The target is a DUF1822 family protein from Oscillatoriales: MTQIELKNHPVWQDLTEVIENLDANSLVREHLELCDYKICGYWDEEDKYYEEIILPRSLSAELVSNSIGVTNKKRWIQIKFVLKANNLLAQKLGELTIIYDENLQFLDENWQINIEFV

The starting design is a 67-residue minibinder: NFYRLAEGMYLYYDFLIDEDTGDLYVYVELEFADGSIVIFDFPVNSEENVRITYDPDDDAVWITWIL

Structure prediction before any mutation:
Amino acid sequence: MTQIELKNHPVWQDLTEVIENLDANSLVREHLELCDYKICGYWDEEDKYYEEIILPRSLSAELVSNSIGVTNKKRWIQIKFVLKANNLLAQKLGELTIIYDENLQFLDENWQINIEFV
Amino acid sequence: NFYRLAEGMYLYYDFLIDEDTGDLYVYVELEFADGSIVIFDFPVNSEENVRITYDPDDDAVWITWIL
């Protein structure tokens, strides 16, 4: 008995195929270069404000999840990365989520930064 | 639980417990504007590395594959 994998569901199968063909490493590097490895205007979990957070250019970014969102009018793609320091401790600097529409046009980004390690 | 996601599109979900194992399952039913219906279930935080969440701010259902 053959069961359809959830990724092959007709509602989003075309998007999972797009995601499987993404060069995630290139996408995150391009994004980091566009923002010059800087985050401007960051509010942490305690509502402290940082006008500018500078990320080390040596960081590594690892793809940790892909998501597809579905509403009445739209579908979205999210790609989440974990950012780590390039040192022996590989300290987690934070997370970056990049949000695209179903045509792979950039919509938004979300940062979660471990301030103590940046 | 029953949510209207859009004109003619509905989300129903419920949490089910396998009484023998104690495992928690999510039952999901999506009805689309063309009348088609999708039904699936899966164990919550199963070894499948898939999570389904509902975002009430955007009325969005998110399917996440954890790598």
């Amino acid at each position: 008995m053959t069961q359809i994998e959830l990724k092959n569901h007709p509602v989003w199968q075309d998007l999972t195929e797009v995601i499987e063909n993404l060069d995630a490493n290139s996408l995150v590097r391009e994004h980091l270069e566009l923002c010059d490895y800087k985050i401007c205007g960051y509010w942490d979990e305690e509502d402290k404000y940082y006008e500018e957070i500078i990320l080390p250019r040596s960081l590594s970014a690892e793809l940790v999840s892909n998501s597809i969102g579905v509403t009445n009018k739209k579908r979205w793609i999210q790609i989440k990365f974990v950012l780590k320091a390039n040192n022996l401790l590989a300290q987690k600097l934070g997370e970056l989520t990049i949000i695209y529409d179903e045509n792979l046009q950039f919509l938004d980004e979300n940062w979660q930064i471990n301030i103590e390690f940046v | 639980n029953f949510y209207r996601l859009a004109e003619g599109m509905y989300l129903y979900y419920d949490f089910l417990i396998d009484e023998d194992t104690g495992d928690l399952y999510v039952y999901v039913e999506l009805e689309f504007a063309d009348g088609s219906i999708v039904i699936f279930d899966f164990p919550v935080n199963s070894e499948e590395n898939v999570r389904i969440t509902y975002d009430p701010d955007d009325d969005a259902v998110w399917i996440t594959w954890i790598l």

The site centers on the target strand from Leu63 to Val70, flanked by Trp76 and Gln78 and by Trp12 and a short helix. The binder's sixth strand pairs with this strand through backbone hydrogen bonds.

All structures and binding effects here are computed, not measured. Each round edits the reference, meaning the best design so far.

## Round 1: F40V

Problem: Binder Phe40 rests against target Leu6. What does the smaller side chain of F40V do?

Solution: Predicted affinity barely moves. Valine still reaches target Leu6, so the ring seems dispensable in this pose.

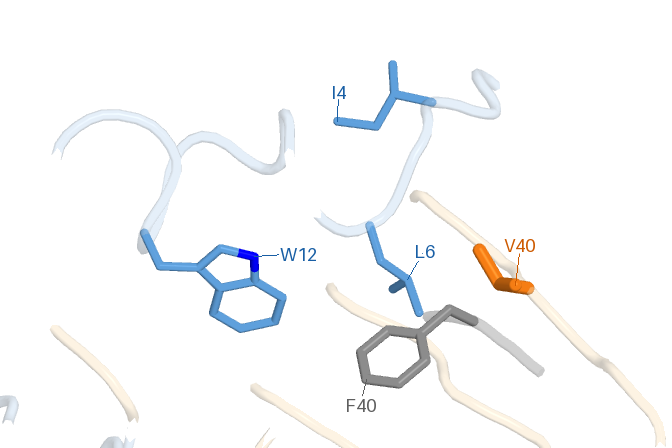
F40V near target Leu6 and Trp12, with the old side chain gray, the new one orange and target residues blue. The close-ups each come from a single predicted structure, whose polar contacts are dashed; the text goes by what most predictions agree on, which may be fewer bonds.

## Round 2: A6L+F40I+D58L

Problem: Binder Ala6 has no lasting contact, Phe40 meets target Leu6, and binder Asp58 grazes target Thr71 and Trp76. How do three aliphatic replacements fare?

Solution: They score level with the reference. The pose shifts and binder Ile40 meets target Trp12, perhaps an even exchange of nonpolar contacts.

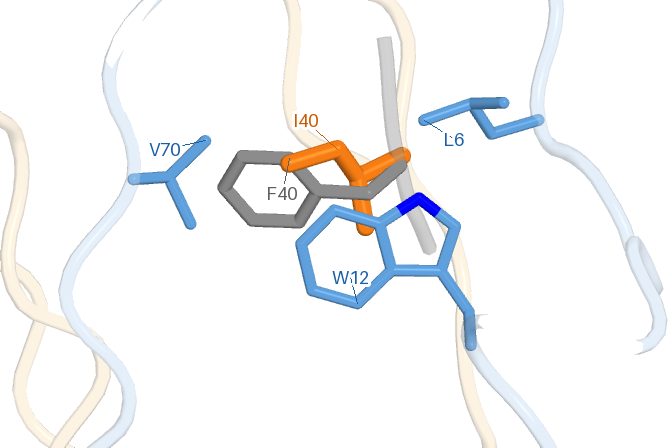
F40I near target Leu6, Trp12 and Val70, with the old binder overlaid on the new pose.

## Round 3: F42L

Problem: Binder Phe42, on strand four, makes no consistent target contact. Does F42L matter?

Solution: Predicted affinity rises sharply, and this becomes the reference. Leucine packs against target Ile68, while binder Leu30 and Phe32 gain contacts along target Val70 to Asn72. The smaller side chain probably lets the binder settle into a better pose.

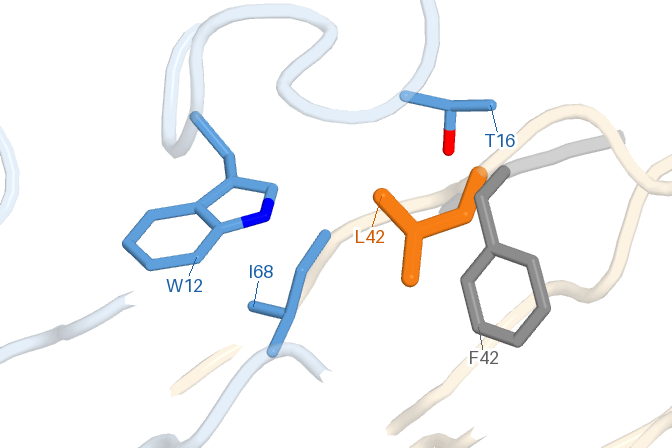
F42L near target Trp12, Thr16 and Ile68, with the old binder overlaid on the new pose.

## Round 4: L30V

Problem: Binder Leu30, on strand three, touches target Val70. What if it is shortened?

Solution: Predicted binding is essentially unchanged. Valine loses the contact, but binder Val38 picks it up, which may compensate.

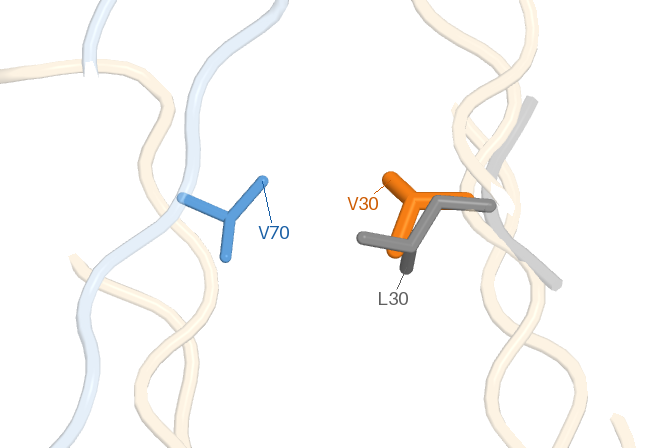
L30V beside target Val70.

## Round 5: I63Q

Problem: Binder Ile63 pairs its backbone with target Ile68. How does polar glutamine fare here?

Solution: It scores far below the reference, and no reliable pose emerges. Isoleucine favors strands and tolerates burial, so losing it may undermine the pairing.

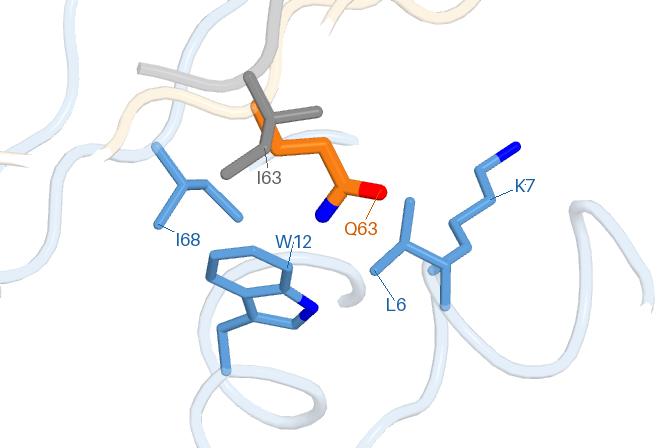
I63Q near target Trp12 and Ile68.

## Round 6: W62F

Problem: Binder Trp62 covers target Ser67, Ile68, Gly69, Trp76 and Gln78. What does a smaller ring do?

Solution: W62F is predicted to strengthen binding and is carried forward. Phenylalanine keeps only target Gly69, Trp76 and Gln78, but may fit the space above the glycine more neatly.

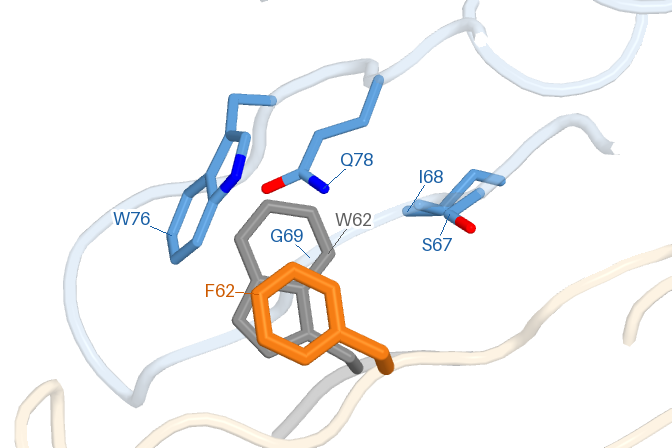
W62F against target Gly69, Trp76 and Gln78.

## Round 7: P43R

Problem: Binder Pro43 leans on Thr16 of the target helix. What happens with a long, positive arginine?

Solution: Predicted affinity falls steeply. Arginine forms a salt bridge with target Glu20, but the binder shifts and loses packing on target Ile68 and Val70, which likely outweighs it.

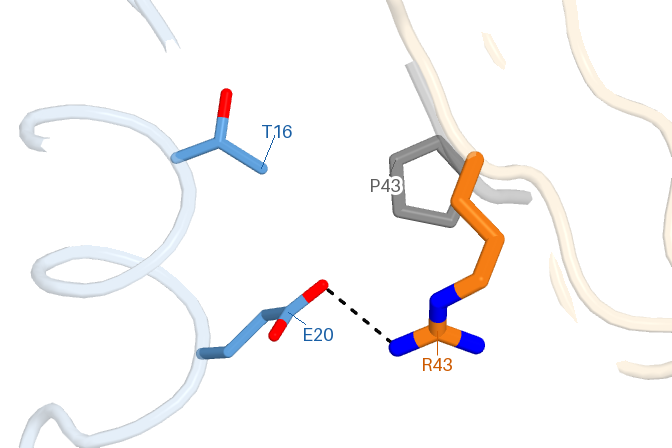
P43R near target Thr16 and Glu20.

## Round 8: G35Y+V38E+A60K

Problem: Binder Gly35 has no stable contact, Val38 skims target Val70 to Asn72, and binder Ala60 meets target Trp76. What do a ring and two charges bring?

Solution: They are expected to hurt greatly. The pose moves, with binder Lys60 adding target Thr71 and binder Glu38 only grazing target Val70 and Arg75. Charge beside nonpolar surface may be costly, though no edit is isolated.

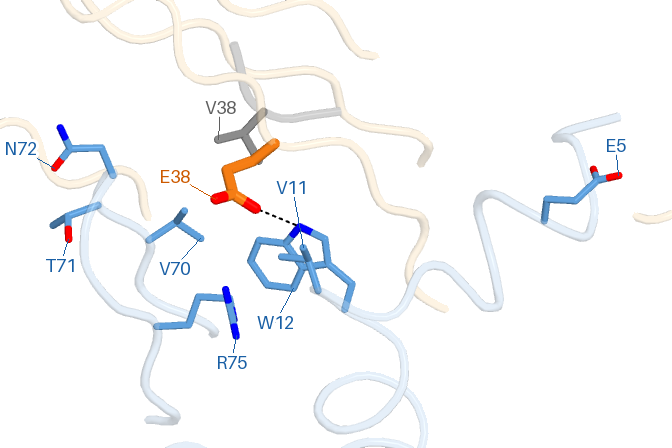
V38E near target Trp12, Val70 and Arg75.

## Round 9: W65L

Problem: Binder Trp65 touches target Ile68 and pairs with the backbone of target Asn66. How does leucine compare?

Solution: It scores about the same and is not kept. The backbone bond survives without the packing, suggesting the ring is optional.

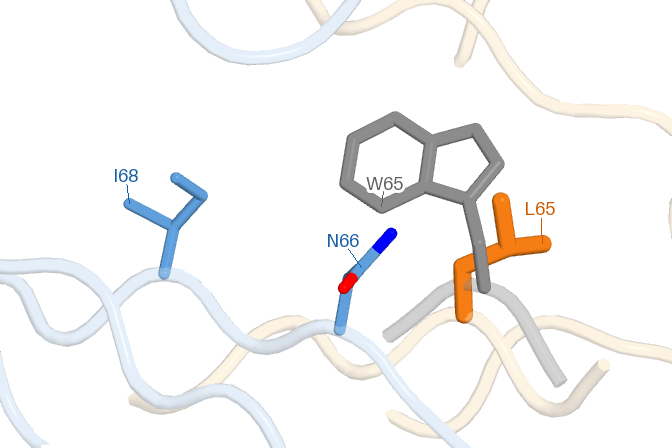
W65L beside target Asn66 and Ile68.

## Round 10: I39A+F40I+A60F

Problem: Binder Ile39 brushes target Ile4 and Leu6, binder Phe40 spans target Trp12 and Val70, and binder Ala60 meets target Trp76. What does redistributing their bulk do?

Solution: It is predicted to weaken binding greatly. Binder Ala39 gains a backbone hydrogen bond to target Trp12 and binder Phe60 adds target Thr71, but binder Ile40 misses target Val70. That gap, or crowding at position 60, could be responsible.

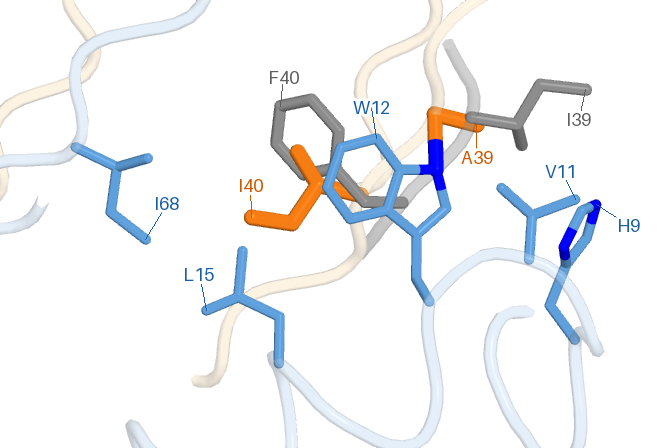
F40I and I39A near target Val11, Trp12 and Leu15, with the old binder overlaid on the new pose.

## Round 11: F32Y+I39M+T64S

Problem: Binder Phe32 contacts target Thr71 and Asn72, binder Ile39 skims the target's N-terminus, and binder Thr64 hydrogen-bonds to target Ser67. How do three conservative edits fare?

Solution: Predicted affinity falls. Methionine engages target Gln3 to Leu6, serine keeps its bond, and tyrosine bonds to the backbone of target Asn72. Binder Leu30 and Asp34 lose their contacts, possibly cancelling the gains.

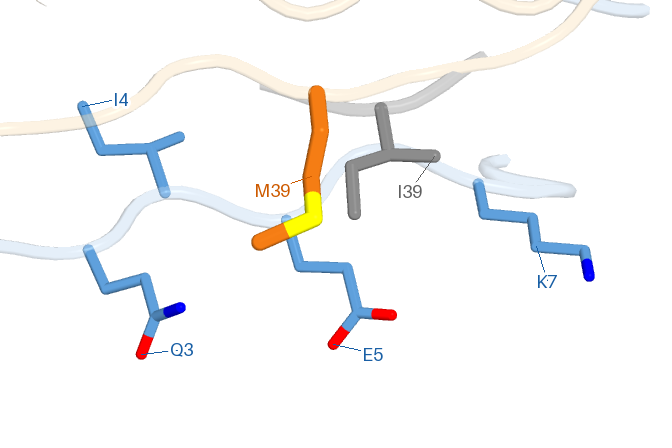
I39M near target Gln3, Ile4 and Glu5.

## Round 12: F40Y

Problem: Binder Phe40 lies against target Trp12 and Val70. What does adding a hydroxyl do?

Solution: F40Y scores below the reference. Both contacts persist, but binder Leu42 loses target Ile68, so the polar tip may disturb nearby packing.

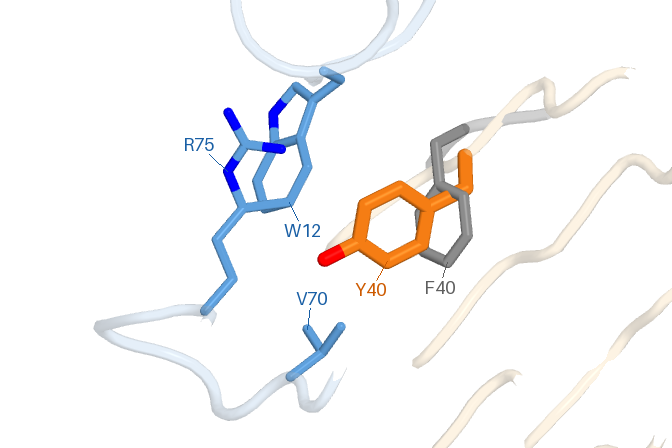
F40Y near target Trp12, Val70 and Arg75.

## Round 13: F40W

Problem: How does a larger ring compare with binder Phe40 between target Trp12 and Val70?

Solution: Predicted affinity falls sharply. Tryptophan keeps only target Trp12, and binder Leu30, Asp34 and Leu42 lose contacts as the pose shifts. It is probably too bulky.

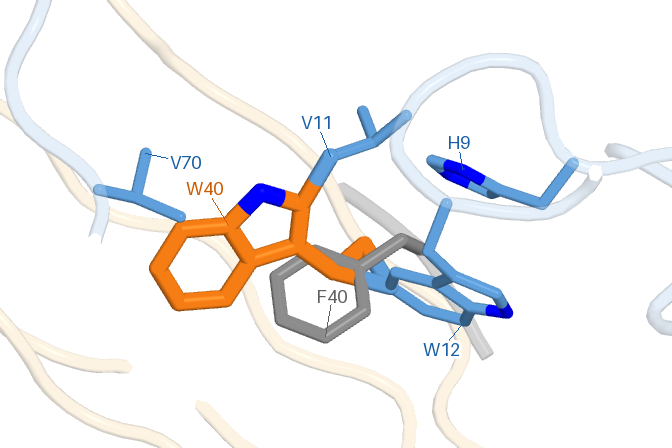
F40W near target Trp12 and Val70.

## Round 14: L42R

Problem: Binder Leu42 sits against target Trp12 and Ile68. What follows from putting a charge here?

Solution: L42R is expected to hurt. Arginine instead touches target Thr16 and hydrogen-bonds to target Asn66, apparently a poor substitute for hydrophobic packing.

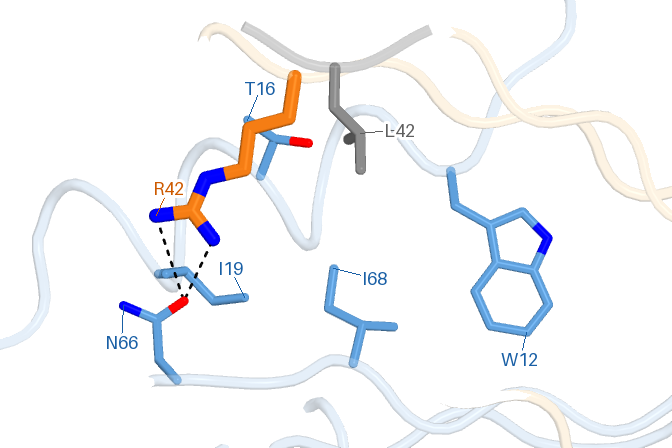
L42R among target Trp12, Thr16, Asn66 and Ile68.

## Round 15: D59H+V61H+L67F

Problem: Binder Asp59 grazes target Val70 and Thr71, binder Val61 pairs with target Val70, and binder Leu67 holds target Leu63 and Val64. What do three rings change?

Solution: The variant scores below the reference. Backbone pairing persists and binder Phe67 adds target Ser65 and Asn66, but binder Phe40, Leu42 and Phe62 each shed packing. Those central contacts may matter more.

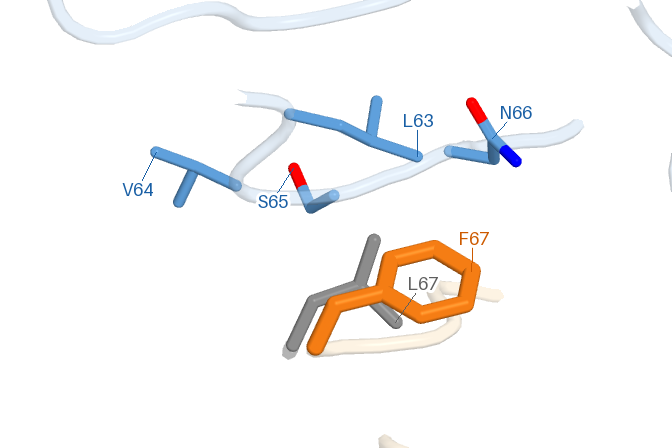
L67F along target Leu63 to Asn66.

## Round 16: F62Y

Problem: Binder Phe62 covers target Gly69, Trp76 and Gln78. How does tyrosine compare?

Solution: It is predicted to weaken binding. The pose shifts, but the ring keeps the same partners, so the contacts leave the drop unexplained.

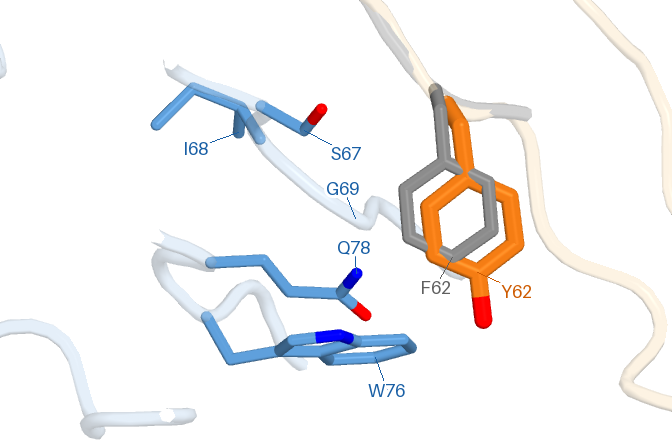
F62Y against target Gly69, Trp76 and Gln78.

## Round 17: W65L+I66F+L67V

Problem: Binder Trp65 touches target Ile68, binder Ile66 brushes target Val64 and Ser65, and binder Leu67 holds target Leu63 and Val64. What does reshaping this end do?

Solution: Predicted affinity rises, giving a new reference. Backbone pairing holds, binder Phe66 packs against target Ser65, and a shift brings binder Pro43 to target Glu20. Since W65L alone is neutral, the other edits or the combination likely supply the gain.

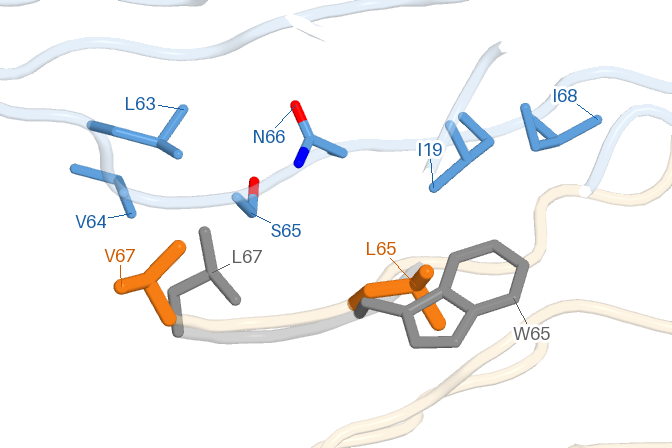
L67V and W65L near target Leu63, Val64, Asn66 and Ile68.

## Round 18: Y12V+A60Q+T64K

Problem: Binder Tyr12 has no regular contact, Ala60 meets target Trp76, and binder Thr64 bonds to target Ser67. How do valine, glutamine and lysine fare in their places?

Solution: They score far below the reference. Glutamine adds target Thr71, while lysine drops the hydrogen bond. That loss, bulk at position 60 or a disturbed binder fold could each contribute.

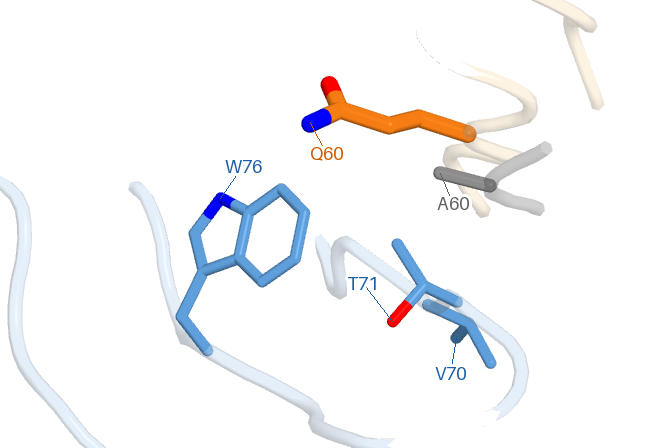
A60Q near target Val70, Thr71 and Trp76.

## Round 19: L30I+P43R+T64N

Problem: Binder Leu30 touches target Val70, binder Pro43 meets target Thr16 and Glu20, and binder Thr64 bonds to target Ser67. What happens when all three change?

Solution: The set is predicted to strengthen binding and is kept. Isoleucine and asparagine preserve the old contacts, while binder Arg43 makes a backbone hydrogen bond to target Thr16 and a salt bridge with target Glu20. Unlike in round 7, the hydrophobic packing survives, which may let the bridge pay off, though no edit can be credited alone.

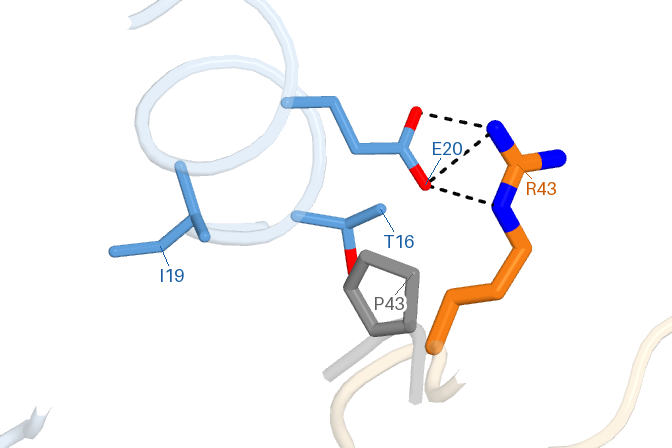
P43R near target Thr16, Ile19 and Glu20.

## The best design

The round 19 variant, L30I+F42L+P43R+W62F+T64N+W65L+I66F+L67V, ranks highest and scores far above the start, with a confidently predicted interface: NFYRLAEGMYLYYDFLIDEDTGDLYVYVEIEFADGSIVIFDLRVNSEENVRITYDPDDDAVFINLFV

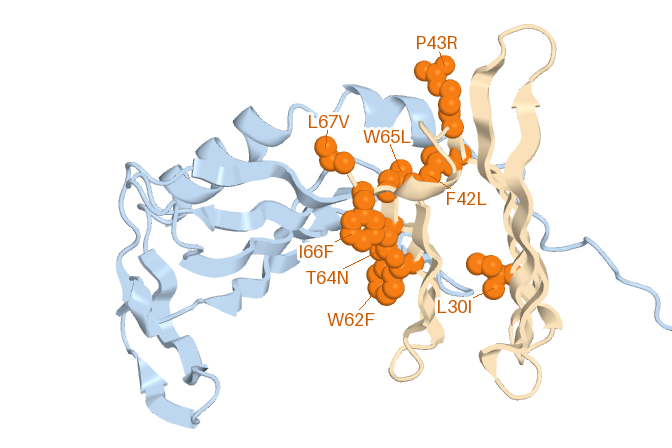
The final complex, with the target pale blue, the binder pale orange and side chains that differ from the start as orange spheres.

## What this target wants

The predictions favor backbone pairing from binder positions 61, 63, 65 and 67 to target Val70, Ile68, Asn66 and Val64. Along that stretch, they prefer isoleucine to glutamine at 63 and phenylalanine to tryptophan or tyrosine at 62. The best designs also keep alanine at 60 and a short hydrogen-bonding side chain at 64, although both positions change only alongside others.

Beside the strand, they favor nonpolar cover for target Trp12, Ile68 and Val70, with leucine at binder position 42 and, once that is in place, phenylalanine at 40. They disfavor arginine at 42 and larger or more polar rings at 40. A salt bridge from binder Arg43 to target Glu20 accompanies a predicted gain only where this packing stays intact.